The target was a bacterial nuclear transport factor 2 family protein.

Target sequence: MASGMGTWEDREQIRELYARYAHTIDNGQWNEWLDCFTEDGVFESSRFGRHAGREGLRRFTAIYKESLGGAKPIHMMTNIAFSVNGDVATGGCYLAYFHCLNGKGVLSAVGHYTDRLRKVGGQWKFESRQVVVDGALPEHI

Starting nanobody sequence, numbered sequentially along the chain: QLQLVESGGGLVQAGGSMRLSCAASRNVFIVVSGWHRQAPGKQRELVAKIYIGDPKYADSVKGRFTISRDNTKNTVYLQMNSLKVEDTAVYYCAAISAVNYKTYWGQGTQVTVSS

Backbone model:
């Protein structure tokens, strides 16, 4: 499928969406994180499973917050690429994921996202976002 | 060199409770902490682990045991409630350090549950 460029405004809004996703989840801004998704949006990961819709995504934020145990997460999203076709886009990025606690940080996982986006009311949002972990810290003990 | 020191074991009557502690000797980032146990004549088995703040339990202890960590004391705990004779074992603390990703083991502490 050939890469669609969309408008310059579309591209700027999508790049800002990727950044806003990371800033909001990393700072516990759960309502703002939810606003990154369409009403029927889906988030899926191997660690936390599949969560769909506003209620499902809100449940995920509670599970995720508890899993941090007071550590601060940092999602660094790089190598962002996407194709825009009207009000729909497909894209992805790499993830370098860190946990920080007591002034120390560790790279916890590297992986990638596969994303579908939709423009709703003039605003780009994730319709679906799947993260695949390609390498992680050992969890088996 | 990181050392793990368990405490809190001993003798307890069935139905009772006991709390084990595991203190790390150095202030390093610990990714995973866990408790294993080994009953006489049995293989060592995982009882509970906690990845950052995310606990997981063996089926045999779910609802009875709770793992937690105190990041300010670099200590992990295992709260054991509703103890059964089958829980009798040497309990070992284990941890994976982010410094070198090696697994470190404590010396073990005996838990004996009498009927």
């Amino acid at each position: 499928m050939a890469s669609g460029m969309g408008t310059w405004e579309d591209r700027e809004q999508i790049r800002e969406l990727y950044a806003r996703y990371a800033h909001t989840i990393d700072n516990g801004q759960w309502n703002e994180w939810l606003d990154c998704f369409t009403e029927d949006g889906v988030f899926e990961s191997s660690r936390f499973g599949r969560h769909a819709g506003r209620e499902g995504l809100r449940r995920f934020t509670a599970i995720y917050k508890e899993s941090l145990g007071g550590a601060k997460p940092i999602h660094m999203m790089t190598n962002i690429a996407f194709s825009v076709n009207g009000d729909v886009a497909t894209g992805g990025c790499y993830l370098a994921y860190f946990h920080c606690l007591n002034g120390k940080g560790v790279l916890s996982a590297v992986g990638h996202y596969t994303d579908r986006l939709r423009k709703v009311g003039g605003q780009w949002k994730f319709e679906s976002r799947q993260v695949v972990v390609d390498g992680a810290l050992p969890e088996h003990i | 060199q990181l050392q793990l020191v368990e405490s809190g074991g001993g003798l307890v009557q069935a139905g009772g409770s006991m709390r084990l502690s595991c203190a790390a000797s150095r202030n390093v980032f610990i990714v995973v902490s866990g408790w294993h146990r080994q009953a006489p004549g049995k293989q060592r088995e995982l009882v509970a682990k906690i990845y950052i703040g995310d606990p997981k339990y063996a089926d045999s202890v779910k609802g009875r045991f709770t793992i937690s960590r105190d990041n300010t004391k670099n200590t992990v705990y295992l709260q054991m409630n509703s103890l059964k004779v089958e829980d009798t074992a040497v309990y070992y603390c284990a941890a994976i350090s982010a410094v070198n990703y090696k697994t470190y083991w404590g010396q073990g502490t005996q838990v004996t549950v009498s009927s």

All structures and effects reported here were computed from a structural model, and although plausible, they have not been checked by experiment.

## Variant 1: position 52

Glutamine in place of Ile52, in the binder's CDR2, was predicted to diminish binding. The isoleucine had rested against target His99, whereas the variant could not be placed reliably on the target. A polar amide may be a poor substitute for a hydrophobic surface beside that ring, and the starting design was kept.

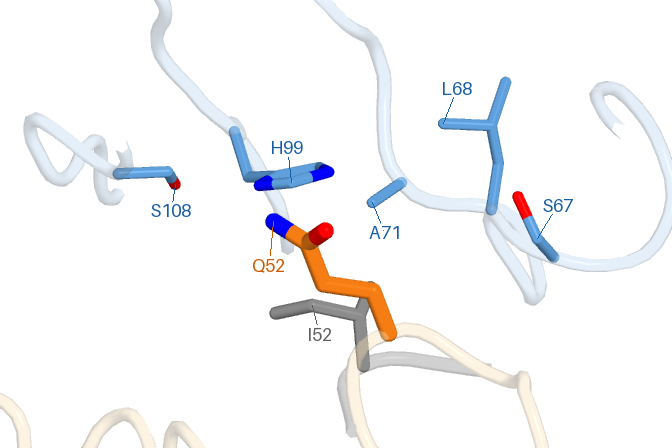
Glutamine (orange) in place of binder Ile52 (gray), overlaid on the earlier pose, with target Ser67, Leu68, Ala71, His99 and Ser108 in blue. These views use one predicted model apiece and draw its polar contacts as dashes; only those that persist from model to model count as bonds in the text.

## Variant 2: positions 29 and 95

With isoleucine in place of Phe29 in CDR1 and serine in place of Ala95 in CDR3, predicted affinity fell. Phe29 had lain against target strand residues His99, Lys104 and Val106, while Ala95 only grazed target Ile141. No dependable binding pose emerged. Loss of the aromatic ring seemed the likelier cause, but the substitutions were not separated, and neither was kept.

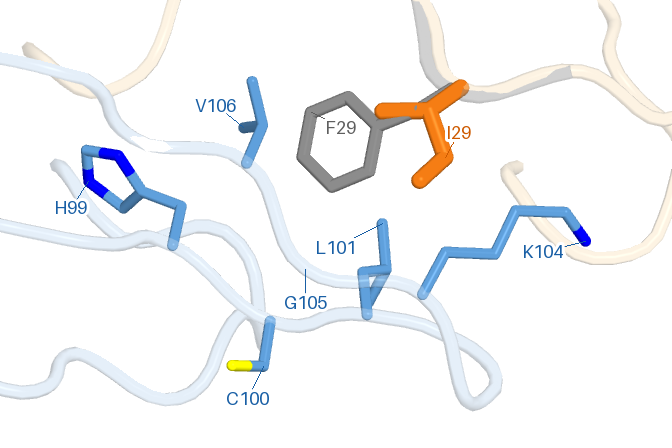
Isoleucine in place of binder Phe29, overlaid on the earlier pose, with target His99, Leu101, Lys104 and Val106.

## Variant 3: position 52

Phenylalanine in place of Ile52 was predicted to boost binding. The new side chain still met target His99, and its broad, flat ring probably suited the imidazole better than a branched aliphatic group did. Elsewhere, binder Phe29 gained contact with target Leu101 and Gly105, and binder framework residue Leu46 reached target Ile141, so some of the benefit may have come from better overall seating. This became the best design so far.

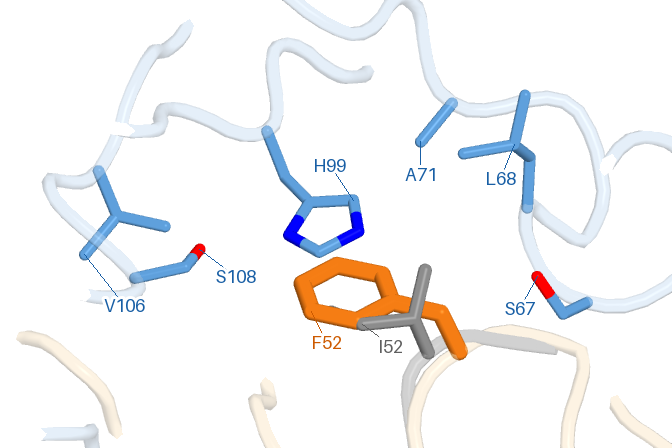
Phenylalanine in place of binder Ile52, with target Leu68, Ala71, His99, Val106 and Ser108.

## Variant 4: position 29

Predicted affinity fell sharply with tryptophan in place of Phe29. The phenyl ring had nestled among target His99, Leu101, Lys104, Gly105 and Val106, and the variant had no trustworthy pose. Aromatic character alone was evidently insufficient, perhaps because the larger indole did not fit this site. Phe29 was retained.

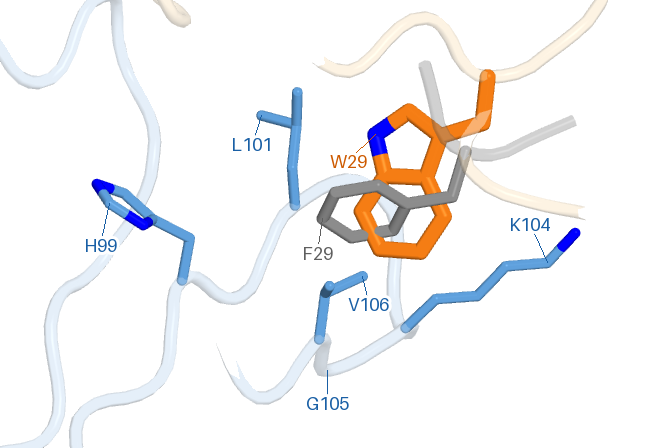
Tryptophan in place of binder Phe29, with target His99, Leu101, Lys104, Gly105 and Val106.

## Variant 5: positions 29 and 52

Tryptophan in place of Phe29, combined with lysine in place of Phe52, was predicted to diminish binding greatly. Both phenylalanines had touched target His99, and without them the complex could not be modelled with confidence. Because the tryptophan had caused a large loss by itself, the effect of the charged lysine could not be judged. The pair was discarded.

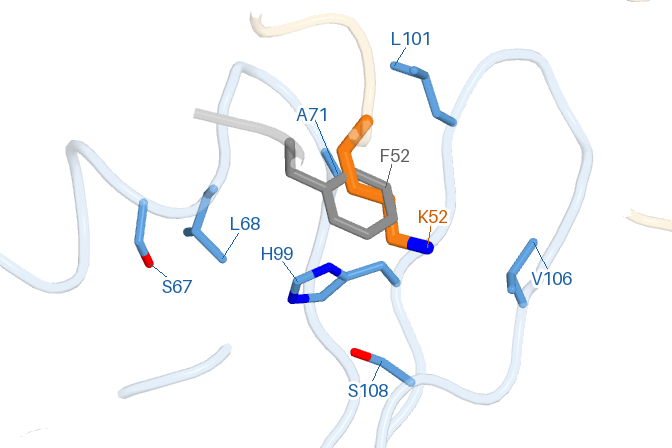
Lysine in place of binder Phe52, with target Leu68, Ala71, His99, Leu101 and Val106.

## Variant 6: position 52

Serine in place of Phe52 brought a steep fall in predicted affinity. The binder lost a ring that had leaned on target His99, and its placement became uncertain. A small hydroxyl side chain probably left that surface uncovered, consistent with the earlier glutamine result in suggesting a need for hydrophobic bulk. Phe52 stayed.

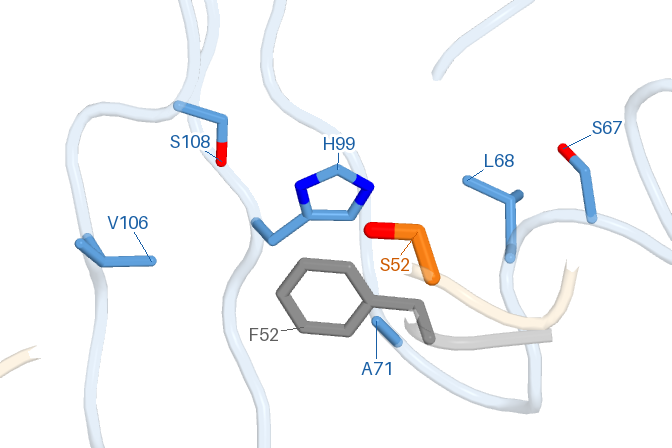
Serine in place of binder Phe52, overlaid on the earlier pose, with target Leu68, Ala71, His99 and Ser108.

## Variant 7: positions 29 and 103

Tyrosine in place of Phe29 and asparagine in place of CDR3 residue Thr103 were together predicted to diminish binding severely. Phe29 had engaged the target surface around His99 and Val106, whereas Thr103 merely brushed target Ile141. The variant yielded no reliable pose. The site around Phe29 may lack room or a hydrogen-bond partner for an added hydroxyl, although the asparagine could also have contributed. Neither was carried forward.

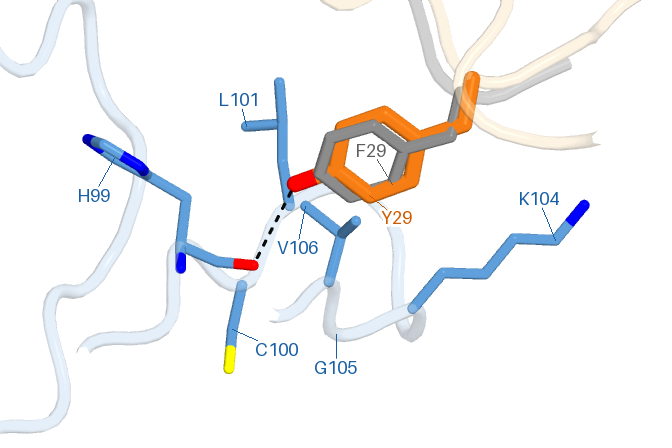
Tyrosine in place of binder Phe29, with target His99, Cys100, Leu101, Lys104 and Val106.

## Variant 8: position 53

With serine in place of Gly53 in CDR2, predicted affinity fell by a wide margin. The glycine backbone had formed a hydrogen bond with the backbone of target Ser67, and no convincing arrangement was found for the variant. Such a close approach may leave no space for a side chain, or may require a loop conformation that glycine adopts most easily. Gly53 was kept.

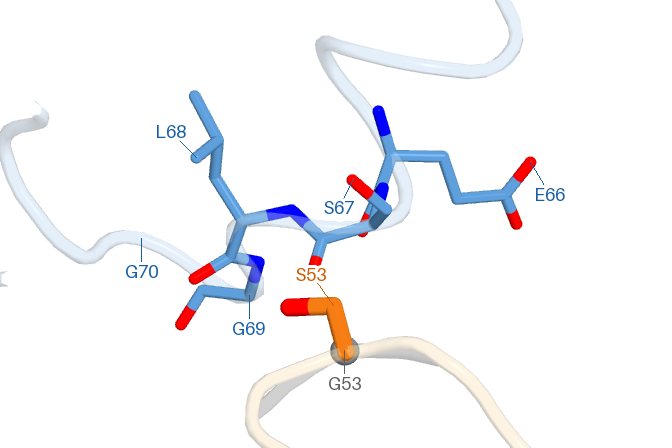
Serine in place of binder Gly53, overlaid on the earlier pose, with target Glu66 through Gly70.

## Variant 9: positions 29 and 52

A large fall in predicted affinity accompanied threonine in place of Phe29 and aspartate in place of Phe52. The rings that had met target His99 gave way to small polar groups, one of them charged, and the binding mode was left unresolved. Lost hydrophobic contact was a reasonable explanation, though it could not be apportioned between the positions. The best design so far was unchanged.

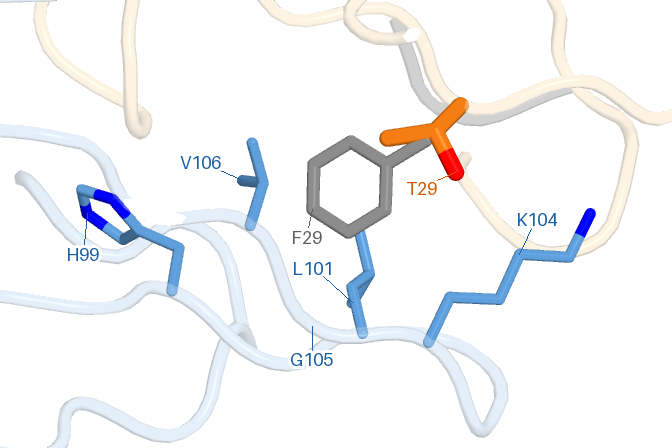
Threonine in place of binder Phe29, overlaid on the earlier pose, with target His99, Leu101, Lys104 and Val106.

## Variant 10: positions 96 and 99

With arginine in place of Ile96 and aspartate in place of Val99, both in CDR3, predicted affinity rose. Ile96 had made nonpolar contact with Pro138 and Ile141 in the target's C-terminal tail. The arginine instead formed hydrogen bonds to the backbone of target Pro138 and His140, a role suited to a long side chain that can donate to exposed carbonyls. Binder residue 99 had no persistent target contact in either form.

Binder Phe52 also gained contact with target Ala71, while binder Val32, Leu46 and Tyr101 lost touch with target Glu139, Ile141 and Pro138, respectively. The contacts pointed toward the arginine, but the gain could be assigned only to the pair. Both were carried forward in the new best design so far.

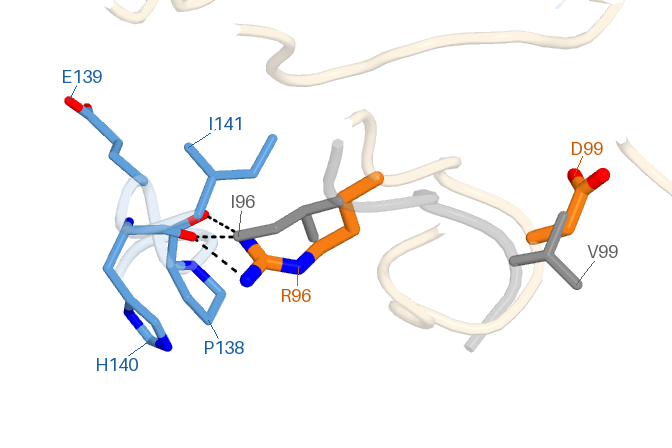
Arginine in place of binder Ile96 and aspartate in place of binder Val99, with target Pro138 through Ile141.

## Variant 11: positions 49 and 51

Glutamine in place of Lys49 and leucine in place of Tyr51, both in CDR2, were predicted to diminish binding. The glutamine preserved the lysine's hydrogen bond to the backbone of target Glu139 and added one to that of target Ile141, but binder framework residue His36 lost its own bond to Ile141. The leucine still touched target Glu139 but did not reach target Arg47 or His99 as the tyrosine had, and binder Phe52 parted from target Ala71. The new hydrogen bond apparently did not offset these losses, and the pair was dropped.

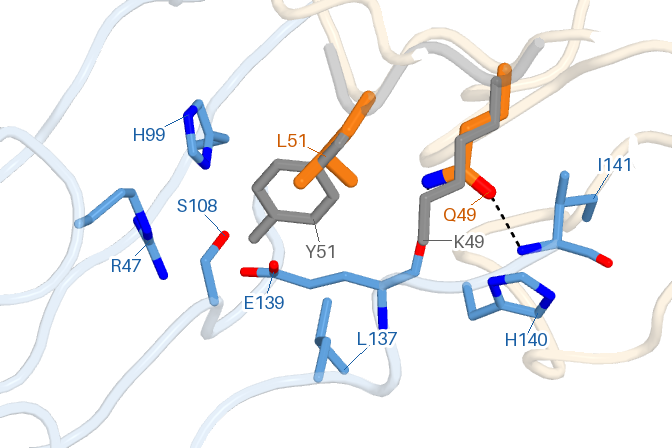
Leucine in place of binder Tyr51 and glutamine in place of binder Lys49, with target Arg47, His99, Glu139 and Ile141.

## Variant 12: position 52

Isoleucine in place of Phe52 restored the starting residue, and predicted affinity fell. The side chain kept contact with target His99 and exchanged target Ala71 for Leu68. Binder Phe29 drew away from target Gly105, and binder Tyr51 from target His99. This mirrored variant 3 and suggested that the ring also helped to seat nearby binder residues. Phe52 was retained.

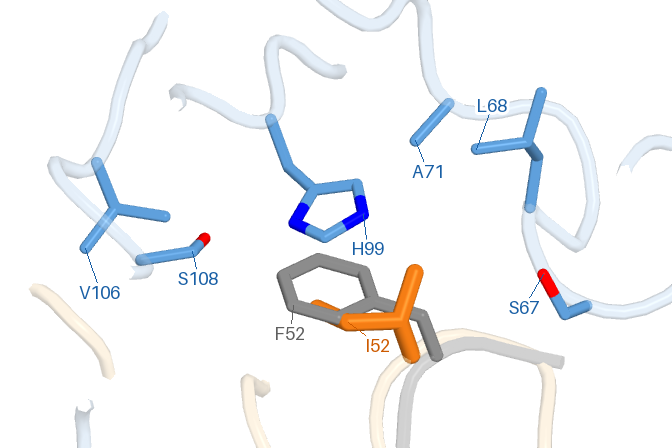
Isoleucine in place of binder Phe52, with target Ser67, Leu68, Ala71 and His99.

## Variant 13: positions 52 and 96

Isoleucine in place of both Phe52 and Arg96 was predicted to diminish binding. The contact changes of variant 12 recurred, and binder residue 96 traded its hydrogen bonds to the tail backbone for nonpolar contact with target Pro138 and Ile141. The backbone of binder Asn71 gained a hydrogen bond to target Asn102. Since the substitution at position 52 was unfavorable alone, this result did not establish the arginine's separate value. Both Phe52 and Arg96 remained.

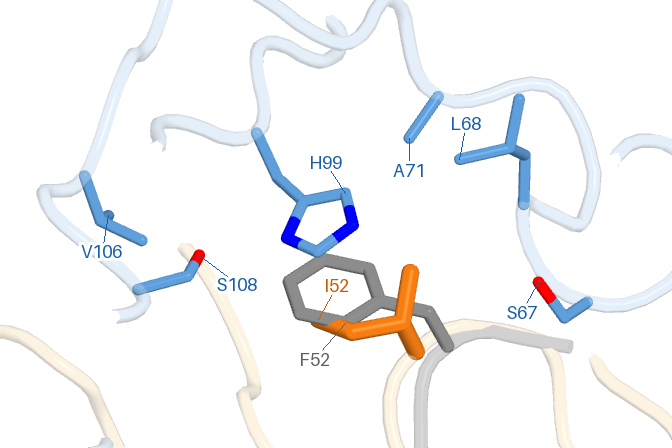
Isoleucine in place of binder Phe52, with target Leu68, Ala71, His99, Val106 and Ser108.

## Variant 14: positions 28 and 54

Asparagine in place of Val28 in CDR1 and glutamate in place of Asp54 in CDR2 left predicted affinity essentially unchanged. Neither residue at position 28 engaged the target consistently. The glutamate preserved the aspartate's salt bridge to target Arg47 and its contact with target Ser67, and its longer chain also lay against target Arg47 and Phe48. Binder Val32 and Leu46 regained contact with the tail, and binder Arg96 added a hydrogen bond to target His140. The added contacts brought no evident benefit, and the substitutions were not adopted.

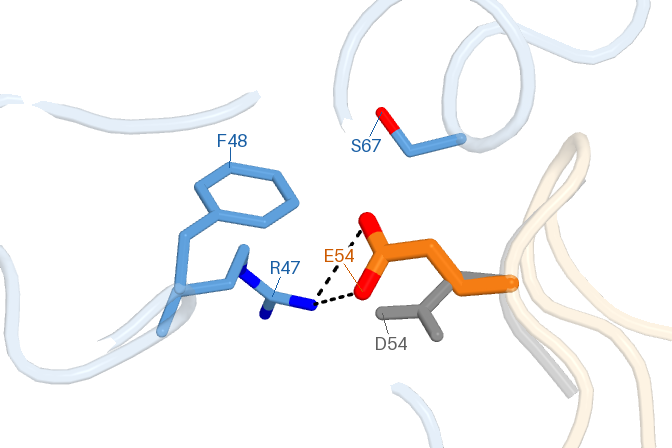
Glutamate in place of binder Asp54, with target Arg47, Phe48 and Ser67.

## Variant 15: positions 29 and 32

When CDR1 carried leucine in place of Phe29 and serine in place of Val32, predicted affinity fell. Of the target surface that the phenylalanine had covered, the leucine reached only Lys104. The serine gave up the valine's contact with target Ile141 for a hydrogen bond to the backbone of target Glu139. Binder His36 and Lys49 lost their hydrogen bonds to the tail, although the backbone of binder Asn71 gained one to target Asn102. Either disturbed region could have accounted for the result, and neither substitution was kept.

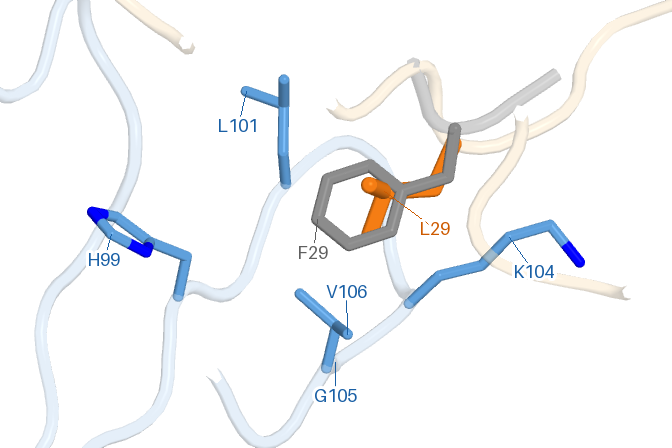
Leucine in place of binder Phe29, with target His99, Leu101, Lys104, Gly105 and Val106.

## Variant 16: positions 101 and 103

Leucine in place of Tyr101 and valine in place of Thr103, both in the binder's CDR3, were predicted to boost binding. The leucine kept the tyrosine's contact with target Leu137 and also reached Pro138, while the valine, like the threonine, sat against target Ile141. Aliphatic side chains plausibly matched these nonpolar tail residues better, though neither substitution was tested alone.

Binder Tyr51 gained a hydrogen bond to the backbone of target Leu137, and binder Val32 and Leu46 again met target Glu139 and Ile141. Binder Phe29, Tyr51 and Phe52 lost contact with target Gly105, His99 and Ala71, respectively. Both substitutions were retained.

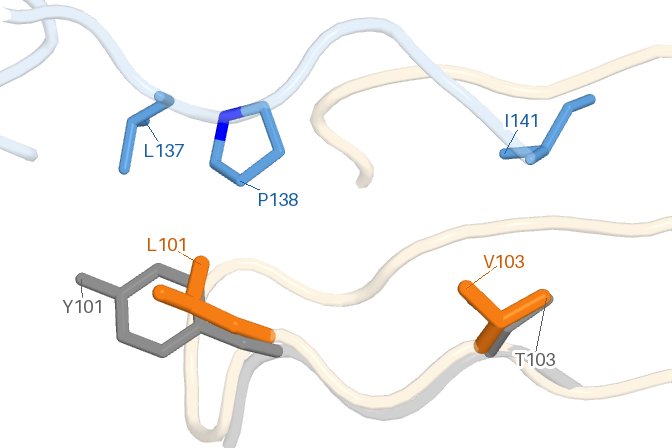
Leucine in place of binder Tyr101 and valine in place of binder Thr103, with target Leu137, Pro138 and Ile141.

## Final design and predicted preferences

Variant 16 was the best design overall, differing from the start by Phe52, Arg96, Asp99, Leu101 and Val103. Its predicted binding was far better than that of the starting nanobody, although its interface was modelled with only moderate confidence.

Final sequence: QLQLVESGGGLVQAGGSMRLSCAASRNVFIVVSGWHRQAPGKQRELVAKIYFGDPKYADSVKGRFTISRDNTKNTVYLQMNSLKVEDTAVYYCAARSADNLKVYWGQGTQVTVSS

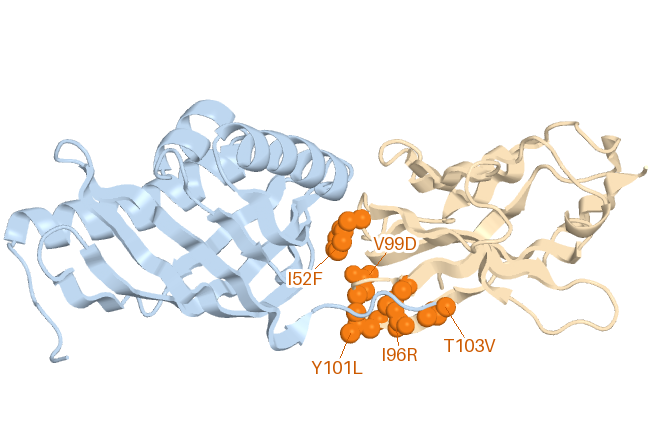
The final complex, with the target in pale blue, the binder in pale orange and side chains that differ from the start as orange spheres.

Against the target strands around His99 and Val106, the predictions favored phenylalanine at binder positions 29 and 52. At position 52 it outperformed isoleucine, and polar replacements fared poorly. Every variant lacking Phe29 lost predicted affinity, although only tryptophan was tested alone. Nearby, binder position 53 was best left as glycine, with its backbone bonded to target Ser67, while either acidic residue appeared acceptable at binder position 54.

Along the target's tail, from Leu137 to Ile141, the predictions favored hydrogen-bond donors for the backbone and aliphatic partners for the nonpolar side chains. Binder His36, Lys49, Tyr51 and Arg96 supplied the former, and binder Val31, Val32, Leu46, Leu101 and Val103 the latter, a picture drawn from contacts and paired substitutions. The changes to avoid, on these predictions, were replacing Phe29, putting a smaller or polar residue at position 52, adding a side chain at position 53, and disturbing the hydrogen bonds from His36 and Lys49 to the target's tail.